Client: The target is RNA polymerase subunit sigma-24 from Acidobacteriota.

Target sequence: MSTAETLFIAHQPAVLRYLTRVVGQADTARDLTQEVFLRVSRSSIPAAGVGELRGWIFRIARNLALNHLRDAAARPATVALTDVAVQAAGQEIGVSVQQALDSLESLDRDIFVFRETAGLSYAEIASACELTVDAVRSRLHRARVQLRDVLSAEVAQQRAAGVRLTRGEP

Starting binder: MIDEEIEEYLKKPPKGLSAENLKYLDKLYENGLSSVEIYFILKKRFKSVKKMSLDEFFEVLDEFLDFKQKQ

Structure prediction before any mutation:
Amino acid sequence: MSTAETLFIAHQPAVLRYLTRVVGQADTARDLTQEVFLRVSRSSIPAAGVGELRGWIFRIARNLALNHLRDAAARPATVALTDVAVQAAGQEIGVSVQQALDSLESLDRDIFVFRETAGLSYAEIASACELTVDAVRSRLHRARVQLRDVLSAEVAQQRAAGVRLTRGEP
Amino acid sequence: MIDEEIEEYLKKPPKGLSAENLKYLDKLYENGLSSVEIYFILKKRFKSVKKMSLDEFFEVLDEFLDFKQKQ
């Protein structure tokens, strides 16, 4: 099995999860994921530790996502997740989370998604974003606090709106 | 995910979560959900998570993610 095939098998699922969350369209996320691994296969793979190698792969993924988002029209307001997520959380909380993610600066959003959805270590995120680990920790903390605050406020608004707004049909 | 990895992880759950909680968390995570989405889903389903603040859940998730990285 080639080195490129080994890296694809090991990392493609997490790269796809990151791109799906950030780009918001499944076909586009799959296309960008394939482009990530085409670039990996055409590159001299860095002589680096495991964490630096995964960080390098996700740096490619992030650059492709940023270029795509810059060239595209407005990103969709909602990201279609699996049916399990929508049913279990309710459509409103899933939409609120995506809107909160969209409100973050792109670097903070990417750090949050790298950690929370793609499962990168802090060292891997630092490599992917060309930051220190301390900067990653600080930005991740701020992203988590901002999301907590936004979602707590939206839950309170939804409860108040639910009391005021009846969803019954005639 | 390899069955052996799942079984080994379930033997050493993070504080405050049962093996059942962690199996469901892993399923949600593999479907691309963020920590916050997972928290609210687990909170509705499991009493042990209902007592947990979101900040406490971030710590639990960090332990879970670090475990998955080692696999």

Consultant: All structures and binding effects here are computed estimates, untested by experiment.

Client: What's the verdict on mutating the binder's tyrosine 29 to alanine, phenylalanine 58 to glutamate and glutamine 69 to lysine?

Consultant: Unfavorable: weaker predicted binding, with no reliable pose. Originally, Tyr29 hydrogen-bonds to the target's Arg17 and the backbone of Thr117 through Gly119, Phe58 rests against its Arg144, and Gln69 hydrogen-bonds to its Arg54 and Gly119. Removing two rings and placing a positive charge near Arg54 could each hurt, so the starting design remains the current lead.

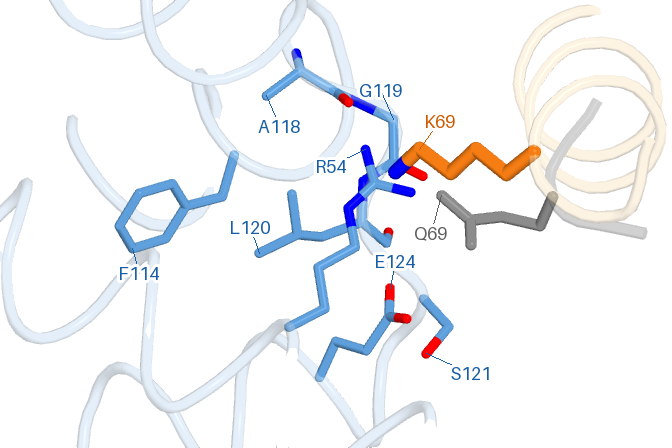
Glutamine 69 to lysine, overlaid on the earlier pose near target Arg54 and Gly119, with the old side chain gray, the new orange and target residues blue. Only one of the repeated predictions is pictured each time, with dashes for its possible hydrogen bonds; the text follows the consensus of the predictions, so the two can differ.

Client: Should serine 34 to glycine with valine 36 to lysine be avoided?

Consultant: Yes, predicted binding drops, and the pose is uncertain. The binder's loop residue Ser34 sits against target Phe112, while Val36, in the third helix, meets target Val97 and Leu151. Lysine may bury a charge in that greasy patch, and glycine may loosen the loop.

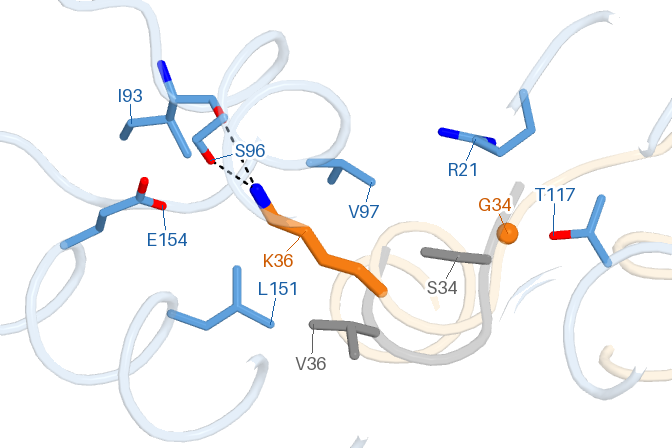
Valine 36 to lysine and serine 34 to glycine, with target Val97, Thr117 and Leu151.

Client: Would one expect the tyrosine 29 to phenylalanine mutant to bind less well than the current lead?

Consultant: No, one would expect better binding, and it becomes the current lead. This second-helix residue gives up its hydrogen bonds, but its ring lies against target Thr117 and Gly119. The binder's Val36 also loses target Leu151. The gain suggests that the ring is what counts, and that the hydroxyl may not repay the cost of shedding its water.

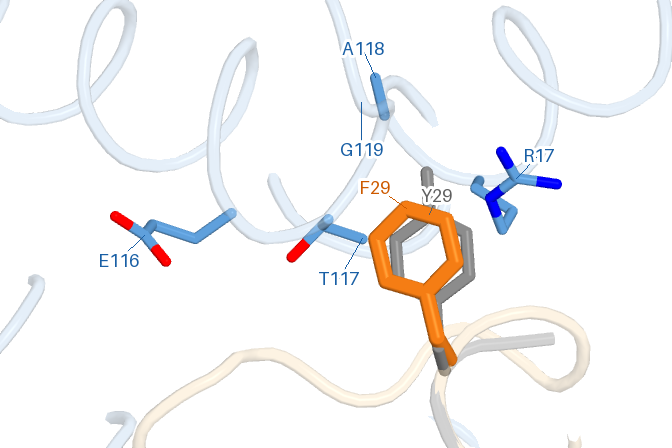
Tyrosine 29 to phenylalanine, with target Arg17, Thr117 and Gly119.

Client: Is binding better after serine 34 to asparagine and leucine 61 to phenylalanine, or not?

Consultant: Far better in the predictions, so both carry forward. In the current lead, Ser34 and the fifth helix's Leu61 only graze the target. Asn34 now fits against target Phe112 and Glu116, and Phe61 also reaches Glu116, although the binder's Asp62 loses a hydrogen bond to target Tyr122. The larger side chains plausibly fill spare room, but their shares can't be separated.

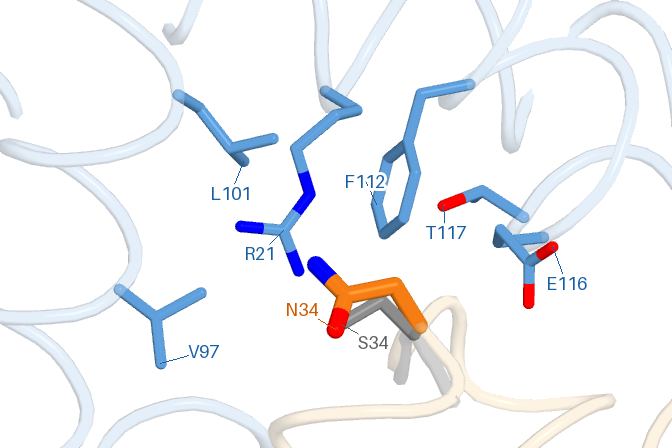
Serine 34 to asparagine, with target Phe112 and Glu116.

Client: What's the verdict on lysine 12 to glutamate, phenylalanine 40 to leucine and phenylalanine 64 to tyrosine?

Consultant: Favorable: stronger predicted binding, making this the current lead. Binder positions 12 and 64 have no lasting target contact before or after. In the third helix, Leu40 keeps target Ile93 but gives up Leu151, while Val36 gains target Phe112. A smaller hydrophobic residue may let that helix settle better, though the other mutations could contribute.

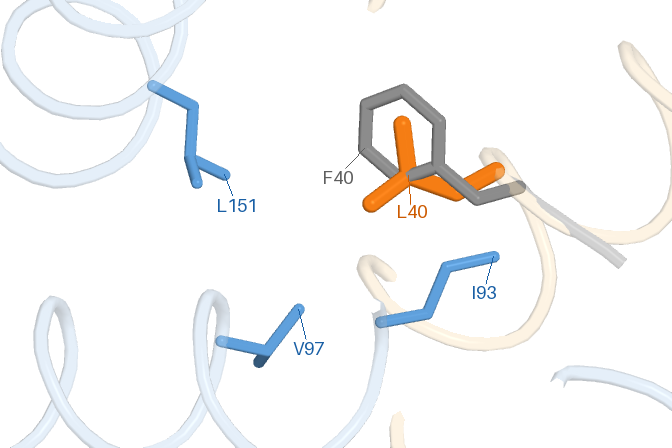
Phenylalanine 40 to leucine, with target Ile93, Val97 and Leu151.

Client: Should valine 49 to leucine with leucine 65 to valine be avoided?

Consultant: Not necessarily; the pair is predicted to be neutral, and isn't kept. Binder position 49 makes no persistent contact either way. Val65 leans on target Arg115 and Gly119 just as Leu65 does, so a shorter hydrophobic side chain seems sufficient.

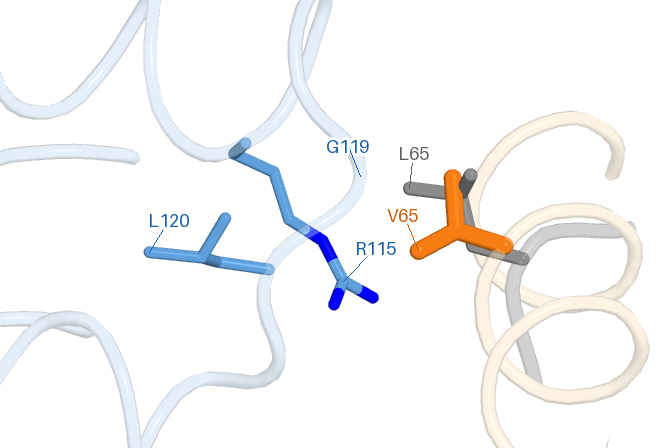
Leucine 65 to valine, with target Arg115, Gly119 and Leu120.

Client: Would one expect weaker binding from phenylalanine 29 to proline?

Consultant: Yes, far weaker binding is expected. Proline loses the ring's contacts with target Thr117 and Gly119 and, lacking a backbone amide hydrogen, may distort the second helix. The binder's Leu33 and Ile41 also leave target Ala85 and Ala89. New hydrogen bonds to target Glu116 and Tyr122 apparently don't compensate.

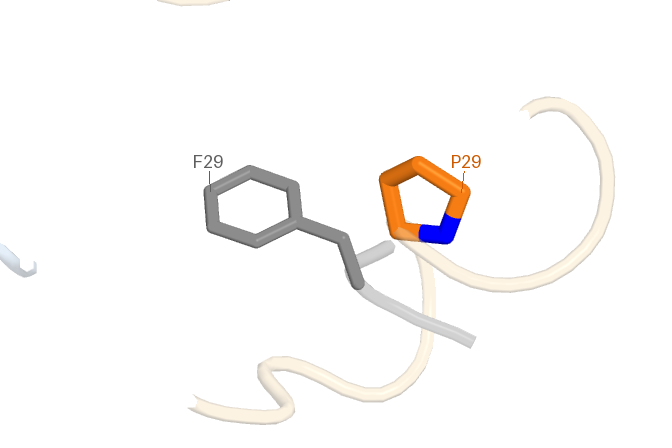
Phenylalanine 29 to proline, with the old binder overlaid on the new pose and no target residue near enough to draw.

Client: Is binding better after leucine 33 to isoleucine and aspartate 62 to asparagine?

Consultant: No, it's predicted to be far worse. The binder's Asp62 forms salt bridges with target Arg115 and Arg144, whereas neutral Asn62 holds neither. Ile33 loses Leu33's contact with target Ala85. The pose shifts, pulling binder Asn34 and Leu40 from their partners. The lost charge is a likely cause, though it isn't tested alone.

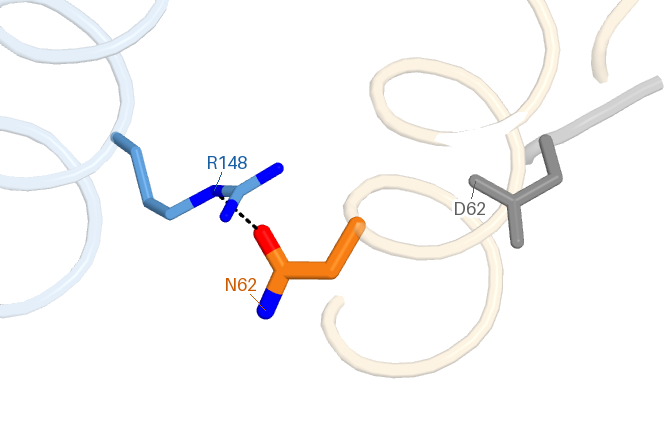
Aspartate 62 to asparagine, with the old binder overlaid on the new pose near target Arg148.

Client: What's the verdict on phenylalanine 29 to tyrosine, phenylalanine 58 to leucine and glutamine 69 to serine?

Consultant: Unfavorable: much weaker predicted binding. Tyr29 only skims the target's Thr117 and Gly119, where phenylalanine sits snugly. Leu58 still meets target Arg144, but Ser69 seems too short to keep glutamine's hydrogen bond to target Glu124. This fits the earlier preference for phenylalanine at 29, without isolating it.

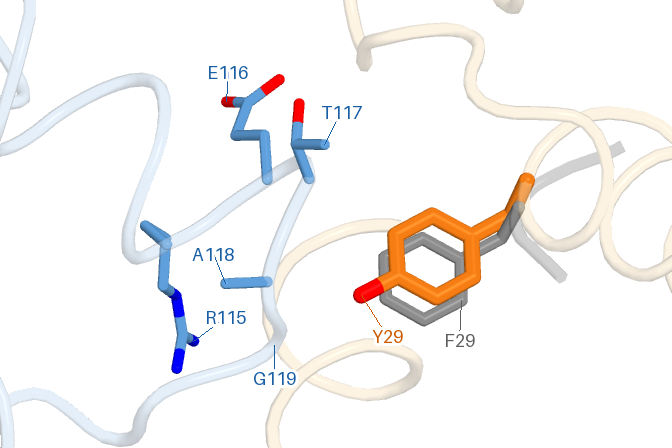
Phenylalanine 29 to tyrosine, with target Thr117, Ala118 and Gly119.

Client: Should glutamate 30 to leucine, leucine 54 to glutamine and phenylalanine 61 to serine be avoided?

Consultant: Not necessarily; predicted binding is about the same, and the current lead stays. Leu30 loses glutamate's faint contact with target Arg17, and Ser61 loses the ring's contact with target Glu116. Gln54 keeps leucine's packing against target Arg148 and adds a hydrogen bond, perhaps offsetting those losses. The binder docks differently, however, so these lessons may not transfer.

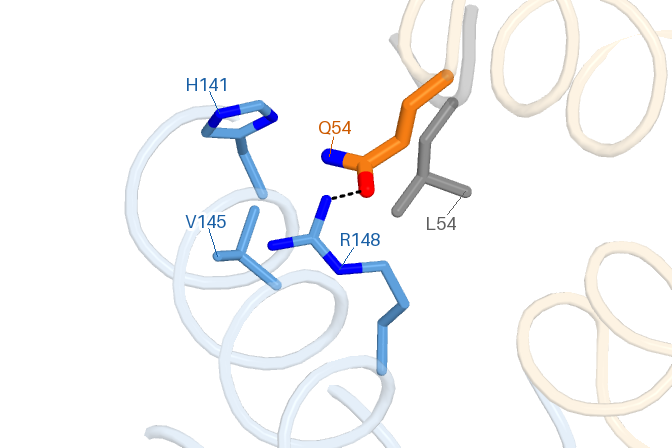
Leucine 54 to glutamine, with the old binder overlaid on the new pose near target His141, Val145 and Arg148.

Client: Would one expect weaker binding from glutamate 37 to arginine, aspartate 55 to glutamate and phenylalanine 61 to tyrosine?

Consultant: Yes, much weaker binding is expected. The binder's salt bridges from Glu37 to target Arg21 and from Asp55 to target Arg148 both vanish. In a shifted pose, Arg37 meets target Leu151, Glu55 meets His141, and Tyr61 only brushes Glu116. Repulsion between Arg37 and the target's Arg21 could be driving the move.

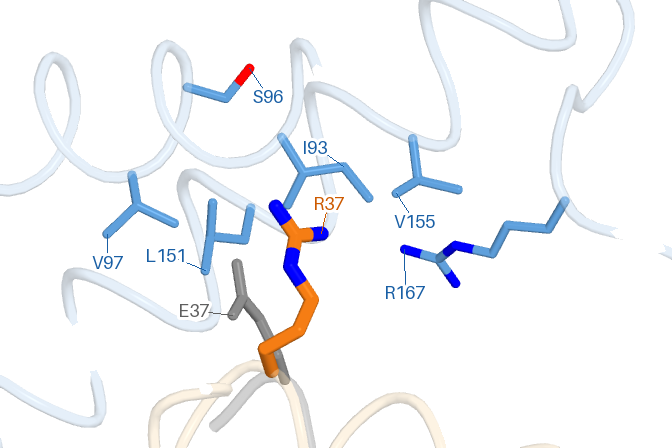
Glutamate 37 to arginine, with the old binder overlaid on the new pose near target Val97 and Leu151.

Client: Is binding better after glutamate 5 to glutamine, proline 13 to tyrosine and leucine 33 to asparagine?

Consultant: Better, yes, as modeled, and this becomes the current lead. Binder positions 5 and 13 form no stable target contact before or after. Asn33 trades leucine's packing on target Ala85 for glancing contacts, including Arg21 and Ala88. The contacts don't explain the gain, but the loop evidently can do without leucine here.

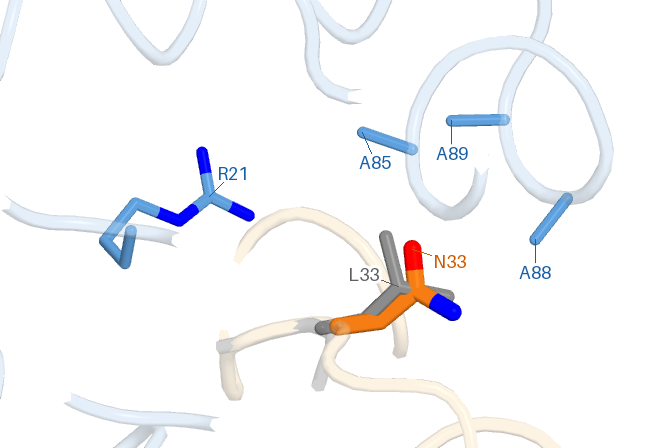
Leucine 33 to asparagine, with target Arg21, Ala85, Ala88 and Ala89.

Client: What's the verdict on leucine 40 to phenylalanine, phenylalanine 58 to glycine and phenylalanine 61 to histidine?

Consultant: Unfavorable: weaker predicted binding. Phe40 still touches target Ile93, but Gly58 has no side chain to offer target Arg144, and His61 has little hold on target Glu116. The binder's Val36 loses target Phe112 too. Glycine may also destabilize the fifth helix, though no single mutation can be blamed.

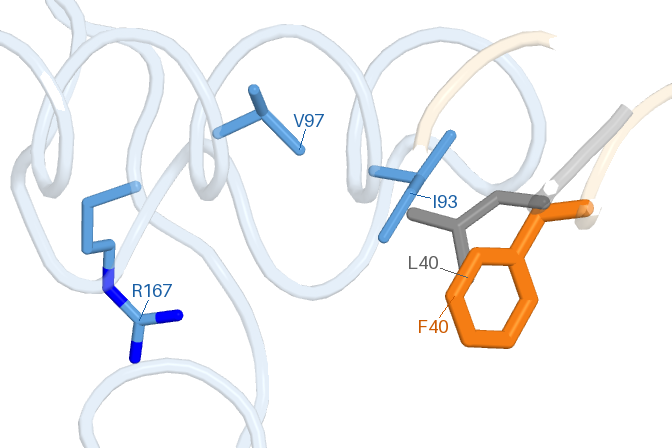
Leucine 40 to phenylalanine, with target Ile93, Val97 and Arg167.

Client: Should phenylalanine 61 to arginine be avoided?

Consultant: Yes, predicted binding drops. Arginine might seem a natural partner for target Glu116, yet it forms no salt bridge and loses most of the ring's contact. The binder's Gln69 also loses its hydrogen bond to target Glu124. A positive charge may sit poorly so near target Arg115.

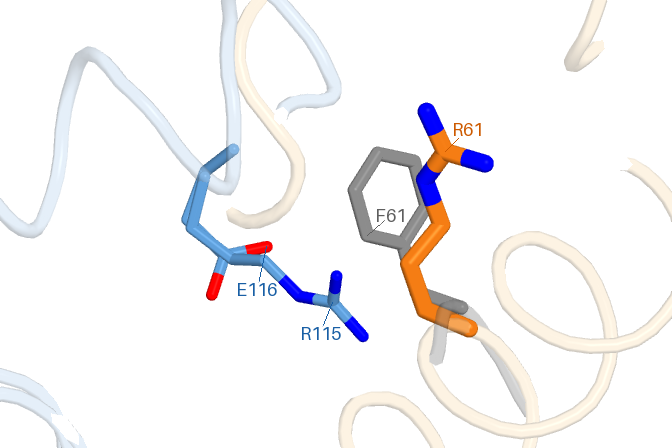
Phenylalanine 61 to arginine, with target Arg115 and Glu116.

Client: Would one expect weaker binding from glutamate 37 to glutamine with aspartate 55 to glutamate?

Consultant: Yes, weaker binding is expected. Gln37 still lies against target Val97 but loses the salt bridge to Arg21, while Glu55 keeps the one to target Arg148. Binder contacts with target Ala89 and the Gly119 backbone also fade. That points toward the charge at 37, without clearing Glu55.

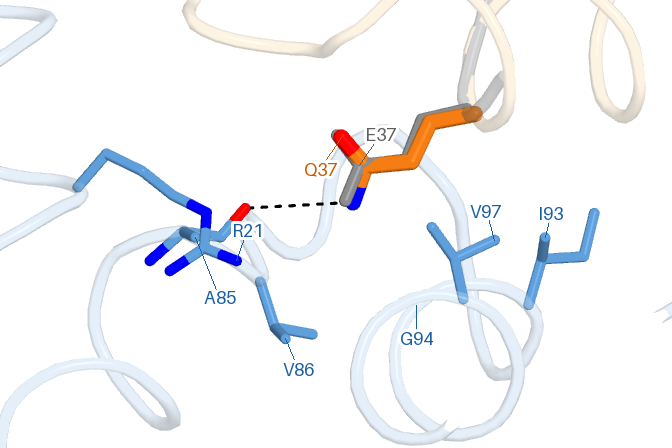
Glutamate 37 to glutamine, with target Arg21, Ile93 and Val97.

Client: Which design comes out best?

Consultant: The current lead, carrying Gln5, Glu12, Tyr13, Phe29, Asn33, Asn34, Leu40, Phe61 and Tyr64. It is predicted to bind far better than the starting design, with a confidently modeled interface.

Final binder: MIDEQIEEYLKEYPKGLSAENLKYLDKLFENGNNSVEIYLILKKRFKSVKKMSLDEFFEVFDEYLDFKQKQ

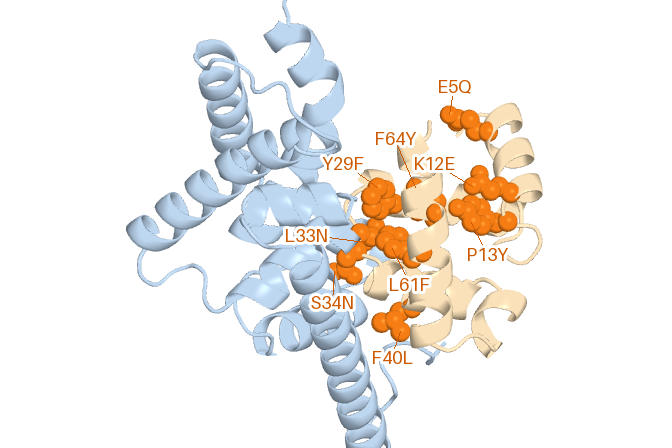
The final complex, with the target pale blue, the binder pale orange and side chains differing from the start as orange spheres.

Client: What does this target want from a binder?

Consultant: The predictions favor acidic side chains facing its arginines: binder Glu37 for Arg21, Asp55 for Arg148, Asp62 for Arg115 and Arg144, and Asp66 for Arg115. Glu30 pairs with target Arg17 but may be dispensable.

They also favor close hydrophobic packing: binder Phe29 on Thr117 and Gly119, Val36 on Val97 and Phe112, Leu40 on Ile93, Ile41 on Ala89, and Phe58 on Arg144. Binder Asn34 and Phe61 together suit the surface around target Glu116, and Gln69 supplies hydrogen bonds to target Gly119 and Glu124. Binder position 65 appears to accept leucine or valine.

The clearest things to avoid, each tested alone, are proline or tyrosine at binder position 29 and arginine at 61. On evidence from combined mutations, the predictions also discourage lysine at 36, glycine at 58, and losing the negative charge at 37 or 62.